The target was the PurS protein of bacterial phosphoribosylformylglycinamidine synthase.

Target sequence: MKWEVEVWYKPGVTDAVGDSVKKGVGDLGISGVTSVKTGQVYIIEGKLDKKQIDKICSGLLANGIVQFYKIKKA

Starting nanobody, numbered sequentially along the chain: QVQLQESGGGLVQAGGSLRLSCAASGGTSSILGMAWFRQAPGKAREFAAGIGWDDGTPDYEDSVKGRFTISRDNAKNTMYLQMNSLKPEDTAVYYCAAQVVWYSGRTRPAGAYDYWGKGTQVTVSS

Folding the sequences together gives this model.
Amino acid sequence: MKWEVEVWYKPGVTDAVGDSVKKGVGDLGISGVTSVKTGQVYIIEGKLDKKQIDKICSGLLANGIVQFYKIKKA
Amino acid sequence: QVQLQESGGGLVQAGGSLRLSCAASGGTSSILGMAWFRQAPGKAREFAAGIGWDDGTPDYEDSVKGRFTISRDNAKNTMYLQMNSLKPEDTAVYYCAAQVVWYSGRTRPAGAYDYWGKGTQVTVSS
């Protein structure tokens, strides 16, 4: 079974990688970008149920203070 | 596309029982959780009971706890709500809902649910 997990910063939390990309777009001479957001995608394969995936997300992949995560079956 | 069909609603006297069913079809292998919501006249649609689809873990709103029992039969892709000791306050349209994307910490708000049935009327007379 495949599980797809996305981890994102919560609204209003600084995304330093996104901010660096936004600056880089300006350095390429492209104007008008107001925001760049980044996240991580994990494709987790194995004999795992949703509880186990949730434990991996909450205990390892995401800092619940500044991030949220999404789970779906892939 | 998940499609949901409720059945089992009707008219019942206070103290009576009803059993609702929700049959799921379409991309049902993607379902992570299911729930019953209810909407009384003039009120917002509210969570009543939910169930984790793989593990069968139930979750009940306080006003139905001890009276309603949620269950599922994954082989039939069907969720059930056994409603006992019904009260006039339980009168509502009951909706089946399914969740295919699980957001961290979100199982009760209606916005956490991606697919909805058309609803079945439950009327409890005094």

All structures, and every gain, loss or lack of change described here, were computed rather than measured.

## Variant 1: W102Y

Replacing W102 in CDR3 with tyrosine gave much higher predicted affinity. The tryptophan had rested against target K50 and I71, its backbone hydrogen-bonded to that of I71, and tyrosine preserved these interactions. The smaller ring may have fitted more comfortably between the target's helix and strand, although the contacts alone did not explain the gain. This variant became the reference.

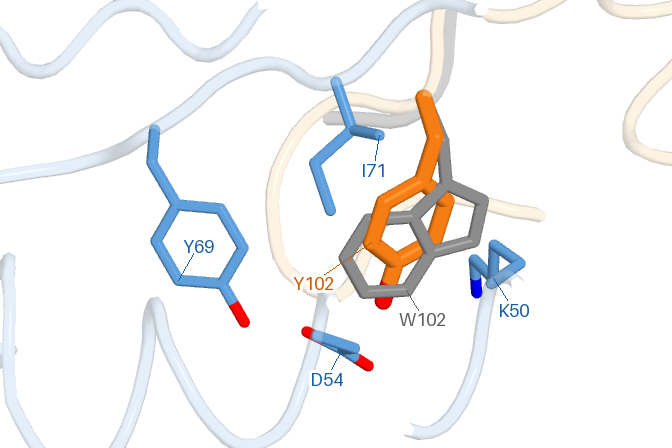
W102Y beside target K50, D54, Y69 and I71, with the old side chain in gray, the new one in orange and target residues in blue. Dashes in these pictures mark polar contacts in a single prediction; a bond that most other predictions lack is treated as absent in the text.

## Variant 2: G33D

With G33D in CDR1, predicted binding was essentially unchanged. Glycine had made no stable contact, whereas aspartate formed a salt bridge with target K50, and binder I31 gained a backbone hydrogen bond to target K73. The cost of stripping water from the charged groups may have offset these additions. The replacement was not kept.

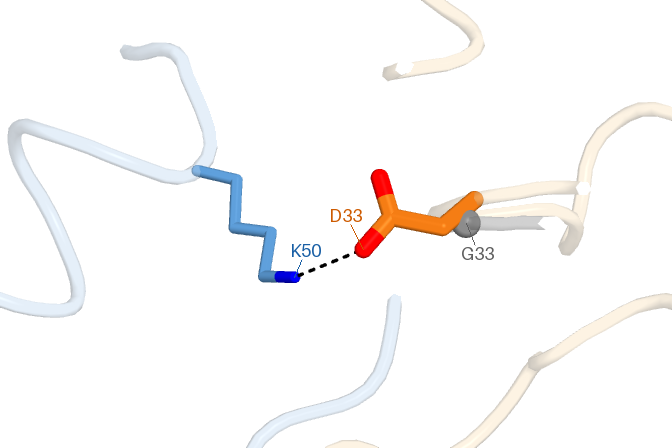
G33D and target K50.

## Variant 3: Y103E and P109Q

The CDR3 pair Y103E and P109Q ranked far lower than the reference. Glutamate lay against target F68 and K70, as tyrosine had, while position 109 made no lasting contact before or after. Losing an aromatic ring beside F68 could have been costly, as could losing the rigidity of proline, but this variant could not separate the two effects.

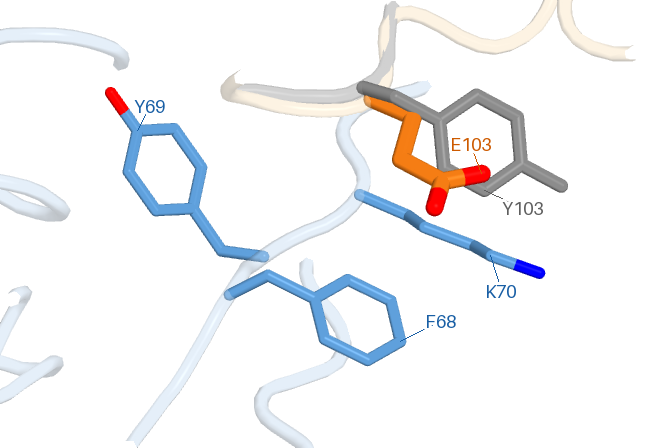
Y103E with target F68, Y69 and K70.

## Variant 4: D54T

D54T in CDR2 was expected to reduce affinity. The binder's aspartate had formed a salt bridge with target K73; the neutral threonine lost it and only grazed target K50. This suggested that a negative charge was useful next to these lysines.

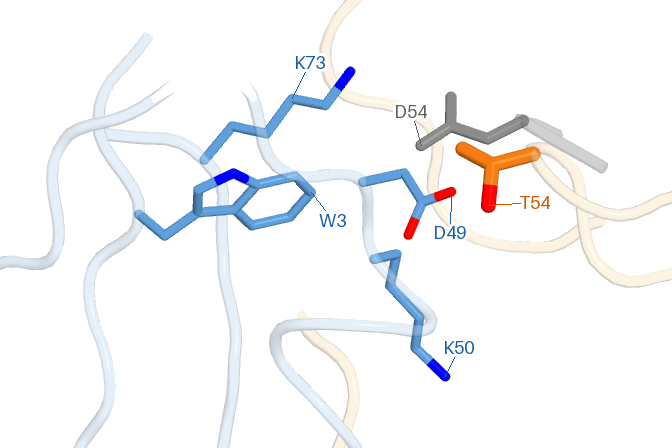
D54T with target W3, D49, K50 and K73.

## Variant 5: D54F

Phenylalanine at the same position, D54F, was predicted to be severely damaging. The salt bridge to K73 again disappeared, and the ring settled against K50, K51 and the target's own D54. Elsewhere, binder W53 gained contact with target K50 and I71, and Y102 with target Y69, but binder L32 parted from K73 and Y102 from K50. A bulky hydrophobic group on this charged surface apparently rearranged the interface, and the new contacts did not compensate.

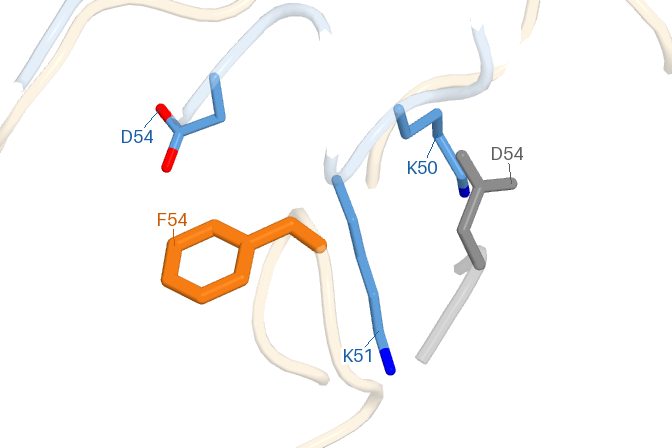
D54F near target K50, K51 and D54, with the old binder superimposed on the new pose.

## Variant 6: S30W and D55Q

Combining S30W in CDR1 with D55Q in CDR2 sharply reduced predicted binding. In the reference, S30 had only brushed target K73, and D55 target K51. The variant could not be placed reliably on the target, so its contacts were unknown. Either the bulk of tryptophan or the loss of negative charge near K51 might have been responsible.

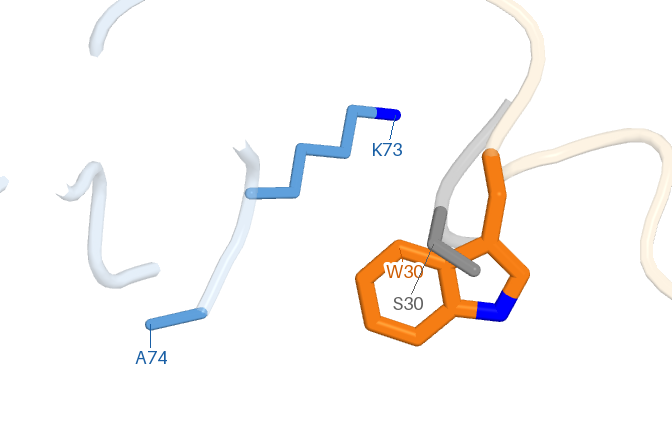
S30W with target K73 and A74.

## Variant 7: Y103E

On its own, Y103E ranked far lower. Tyrosine had lain against target F68 and K70, but with glutamate the binding geometry became uncertain. This replacement was therefore damaging in the predictions even without P109Q. In this version of the loop, a charged side chain seemed a poor substitute for a ring that could cover F68 and the aliphatic part of K70.

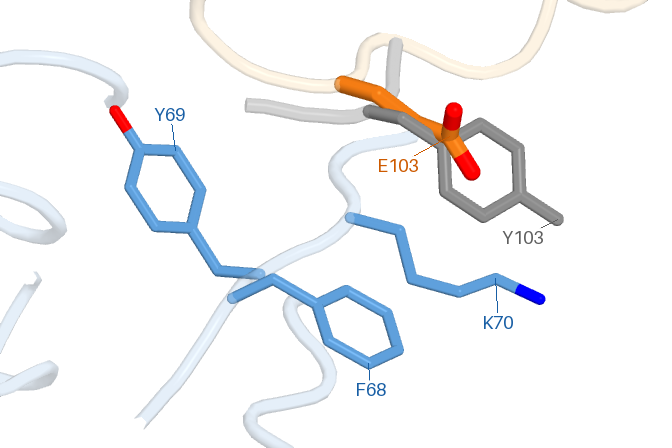
Y103E near target F68, Y69 and K70, with the variant superimposed on the reference pose.

## Variant 8: D55N and S104N

Predicted affinity was much lower for D55N in CDR2 together with S104N in CDR3. D55 had been in marginal contact with target K51. S104 had nestled against target Y69, hydrogen-bonding to its backbone through both main chain and side chain. No dependable complex emerged for the variant. The larger asparagine may have disturbed this close fit, but the charge lost at position 55 was also a possible cause.

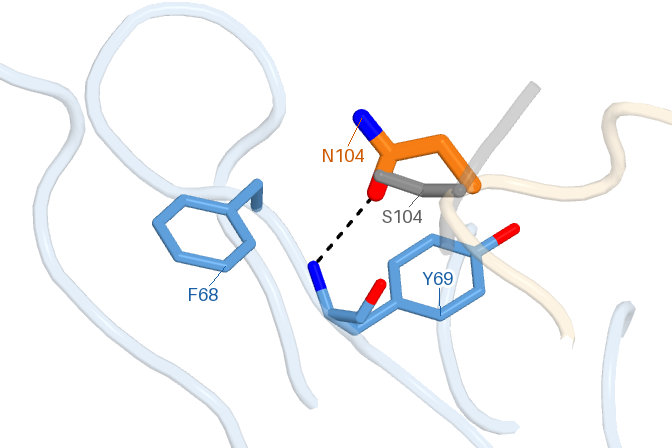
S104N with target F68 and Y69.

## Variant 9: I31Y and D55Y

Introducing I31Y in CDR1 and D55Y in CDR2 was expected to reduce affinity greatly. The original residues had lightly touched target K73 and K51, respectively, and the variant had no well-defined binding mode. The added rings may have crowded the edge of the interface. All three variants that removed D55 had fared badly, suggesting a role for its charge, though each carried a second replacement.

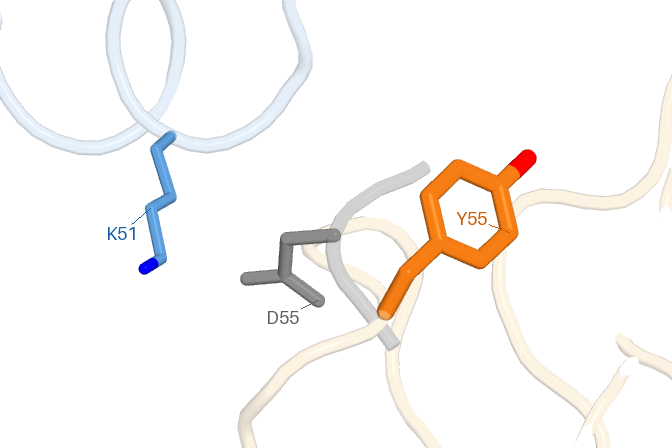
D55Y near target K51, with the variant superimposed on the reference pose.

## Variant 10: Y102G

Y102G was predicted to be highly damaging. Tyrosine had supplied packing against target K50 and I71 and a backbone hydrogen bond to I71; with glycine, the nanobody's placement was unresolved. Glycine could in principle make the same backbone bond, so the likely losses were the ring's packing and the restraint that a side chain puts on the loop.

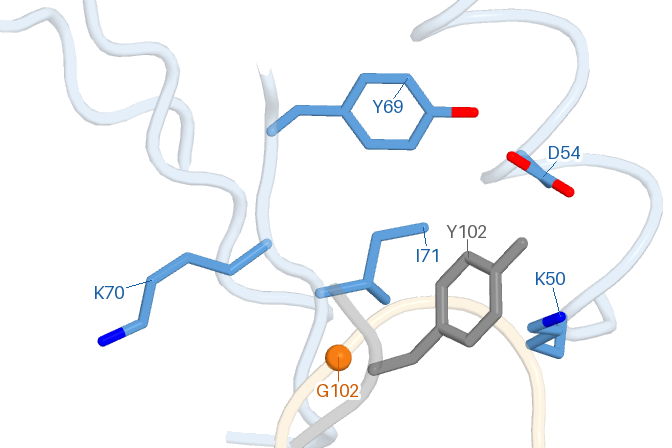
Y102G among target K50, D54, Y69, K70 and I71, with the variant superimposed on the reference pose.

## Variant 11: T57S

The CDR2 replacement T57S was predicted to be tolerated, with about the same rank as the reference. Neither residue engaged the target consistently, which probably explained why removing a methyl group mattered so little. T57 was retained.

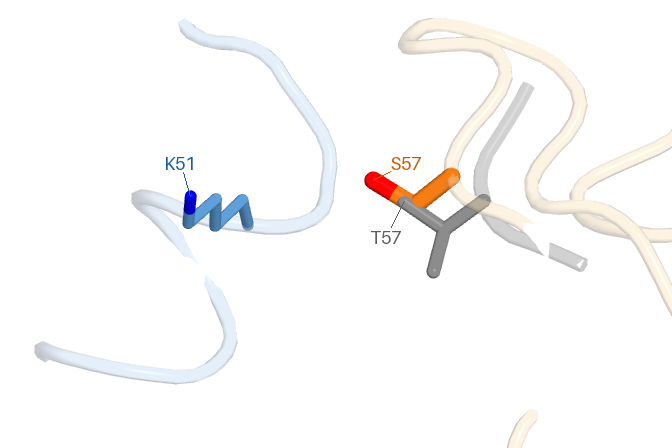
T57S and target K51.

## Variant 12: Q99G

After Q99G in CDR3, predicted binding was greatly reduced. Neither glutamine nor glycine made steady contact with the target, yet binder Y103 lost its packing against target F68. Q99 may have supported the loop from within, an example of how a residue outside the interface can position those in it.

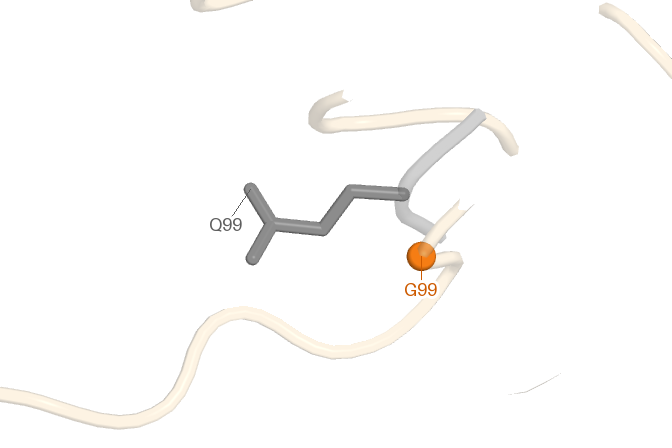
Q99G, with no target residue near enough to be drawn.

## Variant 13: Y102W and A110T

The variant carrying Y102W and A110T, both in CDR3, ranked lower. Tryptophan kept the contacts with target K50 and I71, including the backbone hydrogen bond, and position 110 remained without a stable partner. Binder Y103, however, no longer lay against target F68. The result agreed with the preference for tyrosine in variant 1, although the contribution of A110T was unknown.

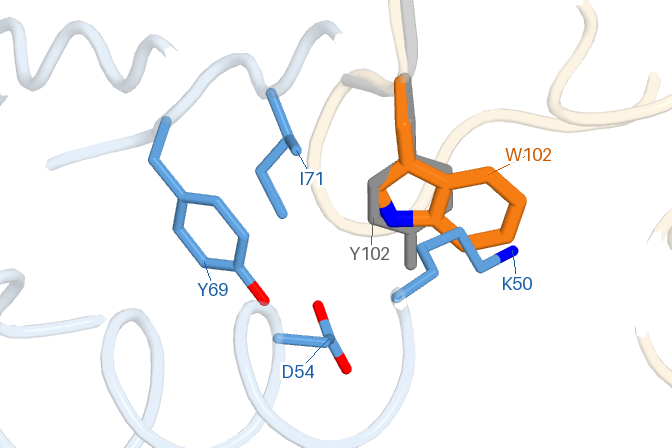
Y102W with target K50, D54, Y69 and I71.

## Variant 14: L32I and Y102R

Pairing L32I in CDR1 with Y102R in CDR3 lowered predicted affinity drastically. L32 had fitted against target W3, K50 and K73, and Y102 against K50 and I71; the variant yielded no trustworthy arrangement. Arginine would have brought positive charge near K50, and the differently branched isoleucine might have sat poorly against W3. Neither could be singled out.

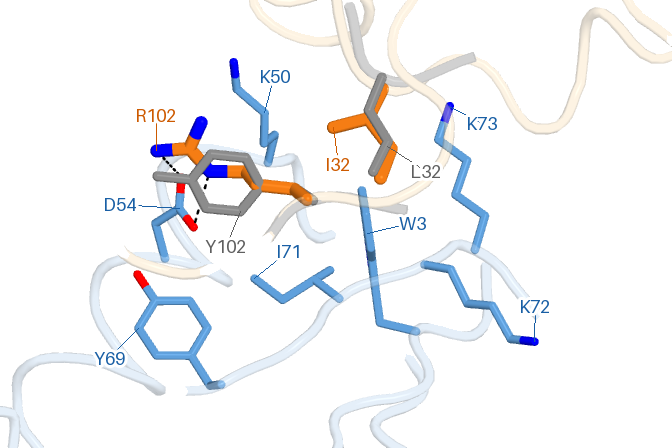
Y102R and L32I with target W3, K50, D54, Y69, I71, K72 and K73.

## Variant 15: Y103E and T107G

Together, Y103E and T107G in CDR3 were expected to enhance affinity. Glutamate took over the tyrosine's contacts with target F68 and K70, and binder Y102 gained packing against target Y69. Position 107 had no persistent contact as either residue.

Because Y103E alone had ranked far lower, its outcome depended on T107G. Glycine perhaps let the loop adopt a shape that accommodated glutamate near the positive K70. T107G was never tested alone, so it remained unclear whether glutamate itself helped. Both replacements were carried into the new reference.

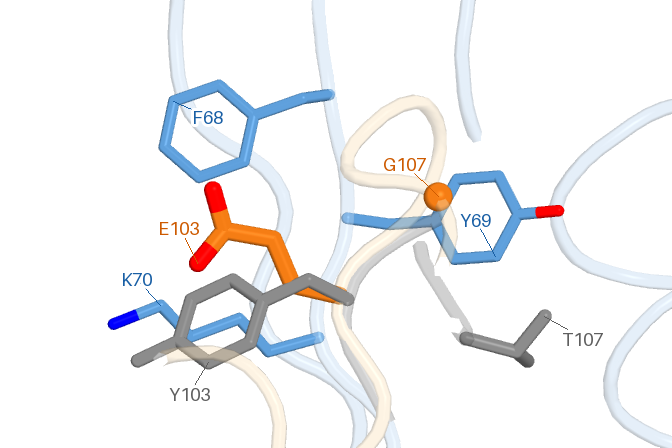
Y103E and T107G with target F68, Y69 and K70.

## Variant 16: S29R

S29R in CDR1 left predicted binding about the same. Serine and arginine both hydrogen-bonded to target K73 through their backbone, an interaction that needs no particular side chain. The replacement was not adopted.

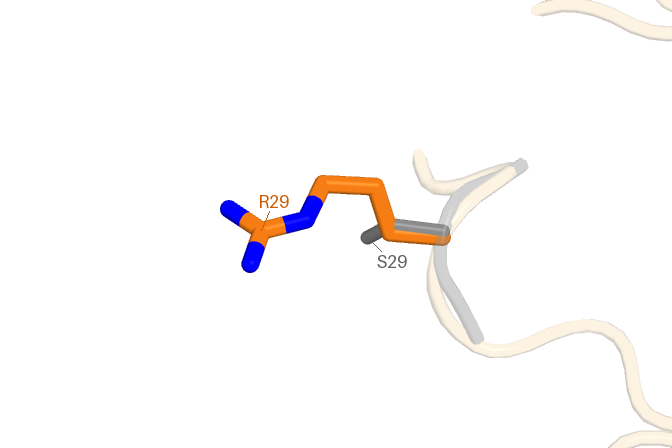
S29R, with no target residue close enough to be shown.

## The final design

Variant 15 was the best overall. It carried W102Y, Y103E and T107G, ranked far higher than the starting nanobody and had a confidently predicted interface.

Final sequence: QVQLQESGGGLVQAGGSLRLSCAASGGTSSILGMAWFRQAPGKAREFAAGIGWDDGTPDYEDSVKGRFTISRDNAKNTMYLQMNSLKPEDTAVYYCAAQVVYESGRGRPAGAYDYWGKGTQVTVSS

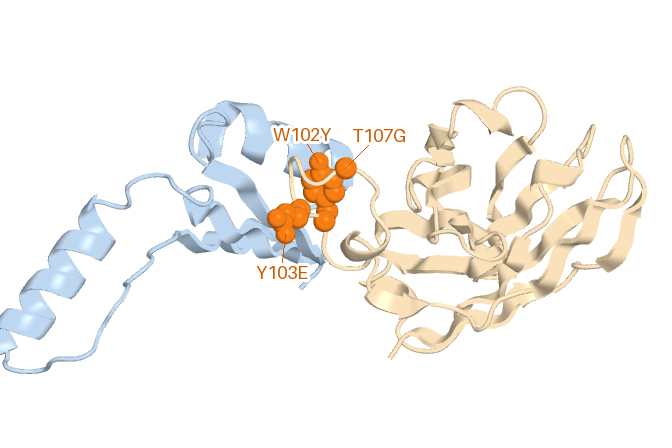
The final complex, with the target in pale blue, the binder in pale orange and side chains that differ from the start as orange spheres.

## What the target wanted from a binder

The predictions favored a CDR3 laid along the target strand from F68 to K72, secured by backbone hydrogen bonds from Y102 to I71 and from S104 to Y69. Tyrosine was the best residue tried at 102, where it contacted K50, Y69 and I71. Beside it, V101 rested against K70 and K72, and the small hydroxyl side chain of S104 reached the Y69 backbone. Position 103, facing F68 and K70, suited tyrosine, or glutamate when accompanied by G107.

Around this core, the predictions favored acidic CDR2 residues: in the final design, binder D54 paired with target K73 and D55 with K51, though only D54 was tested alone. In CDR1, L32 supplied hydrophobic contact with W3 and K73, while S29 and I31 held K73 through their backbones. An extra salt bridge to K50 brought no clear benefit.

The predictions disfavored removing the charge at binder position 54, especially for a bulky ring, and placing glycine at 99 or 102. With less certainty, since these replacements came in pairs, they also argued against large aromatics at 30, 31 and 55, isoleucine at 32, arginine at 102 and asparagine at 104.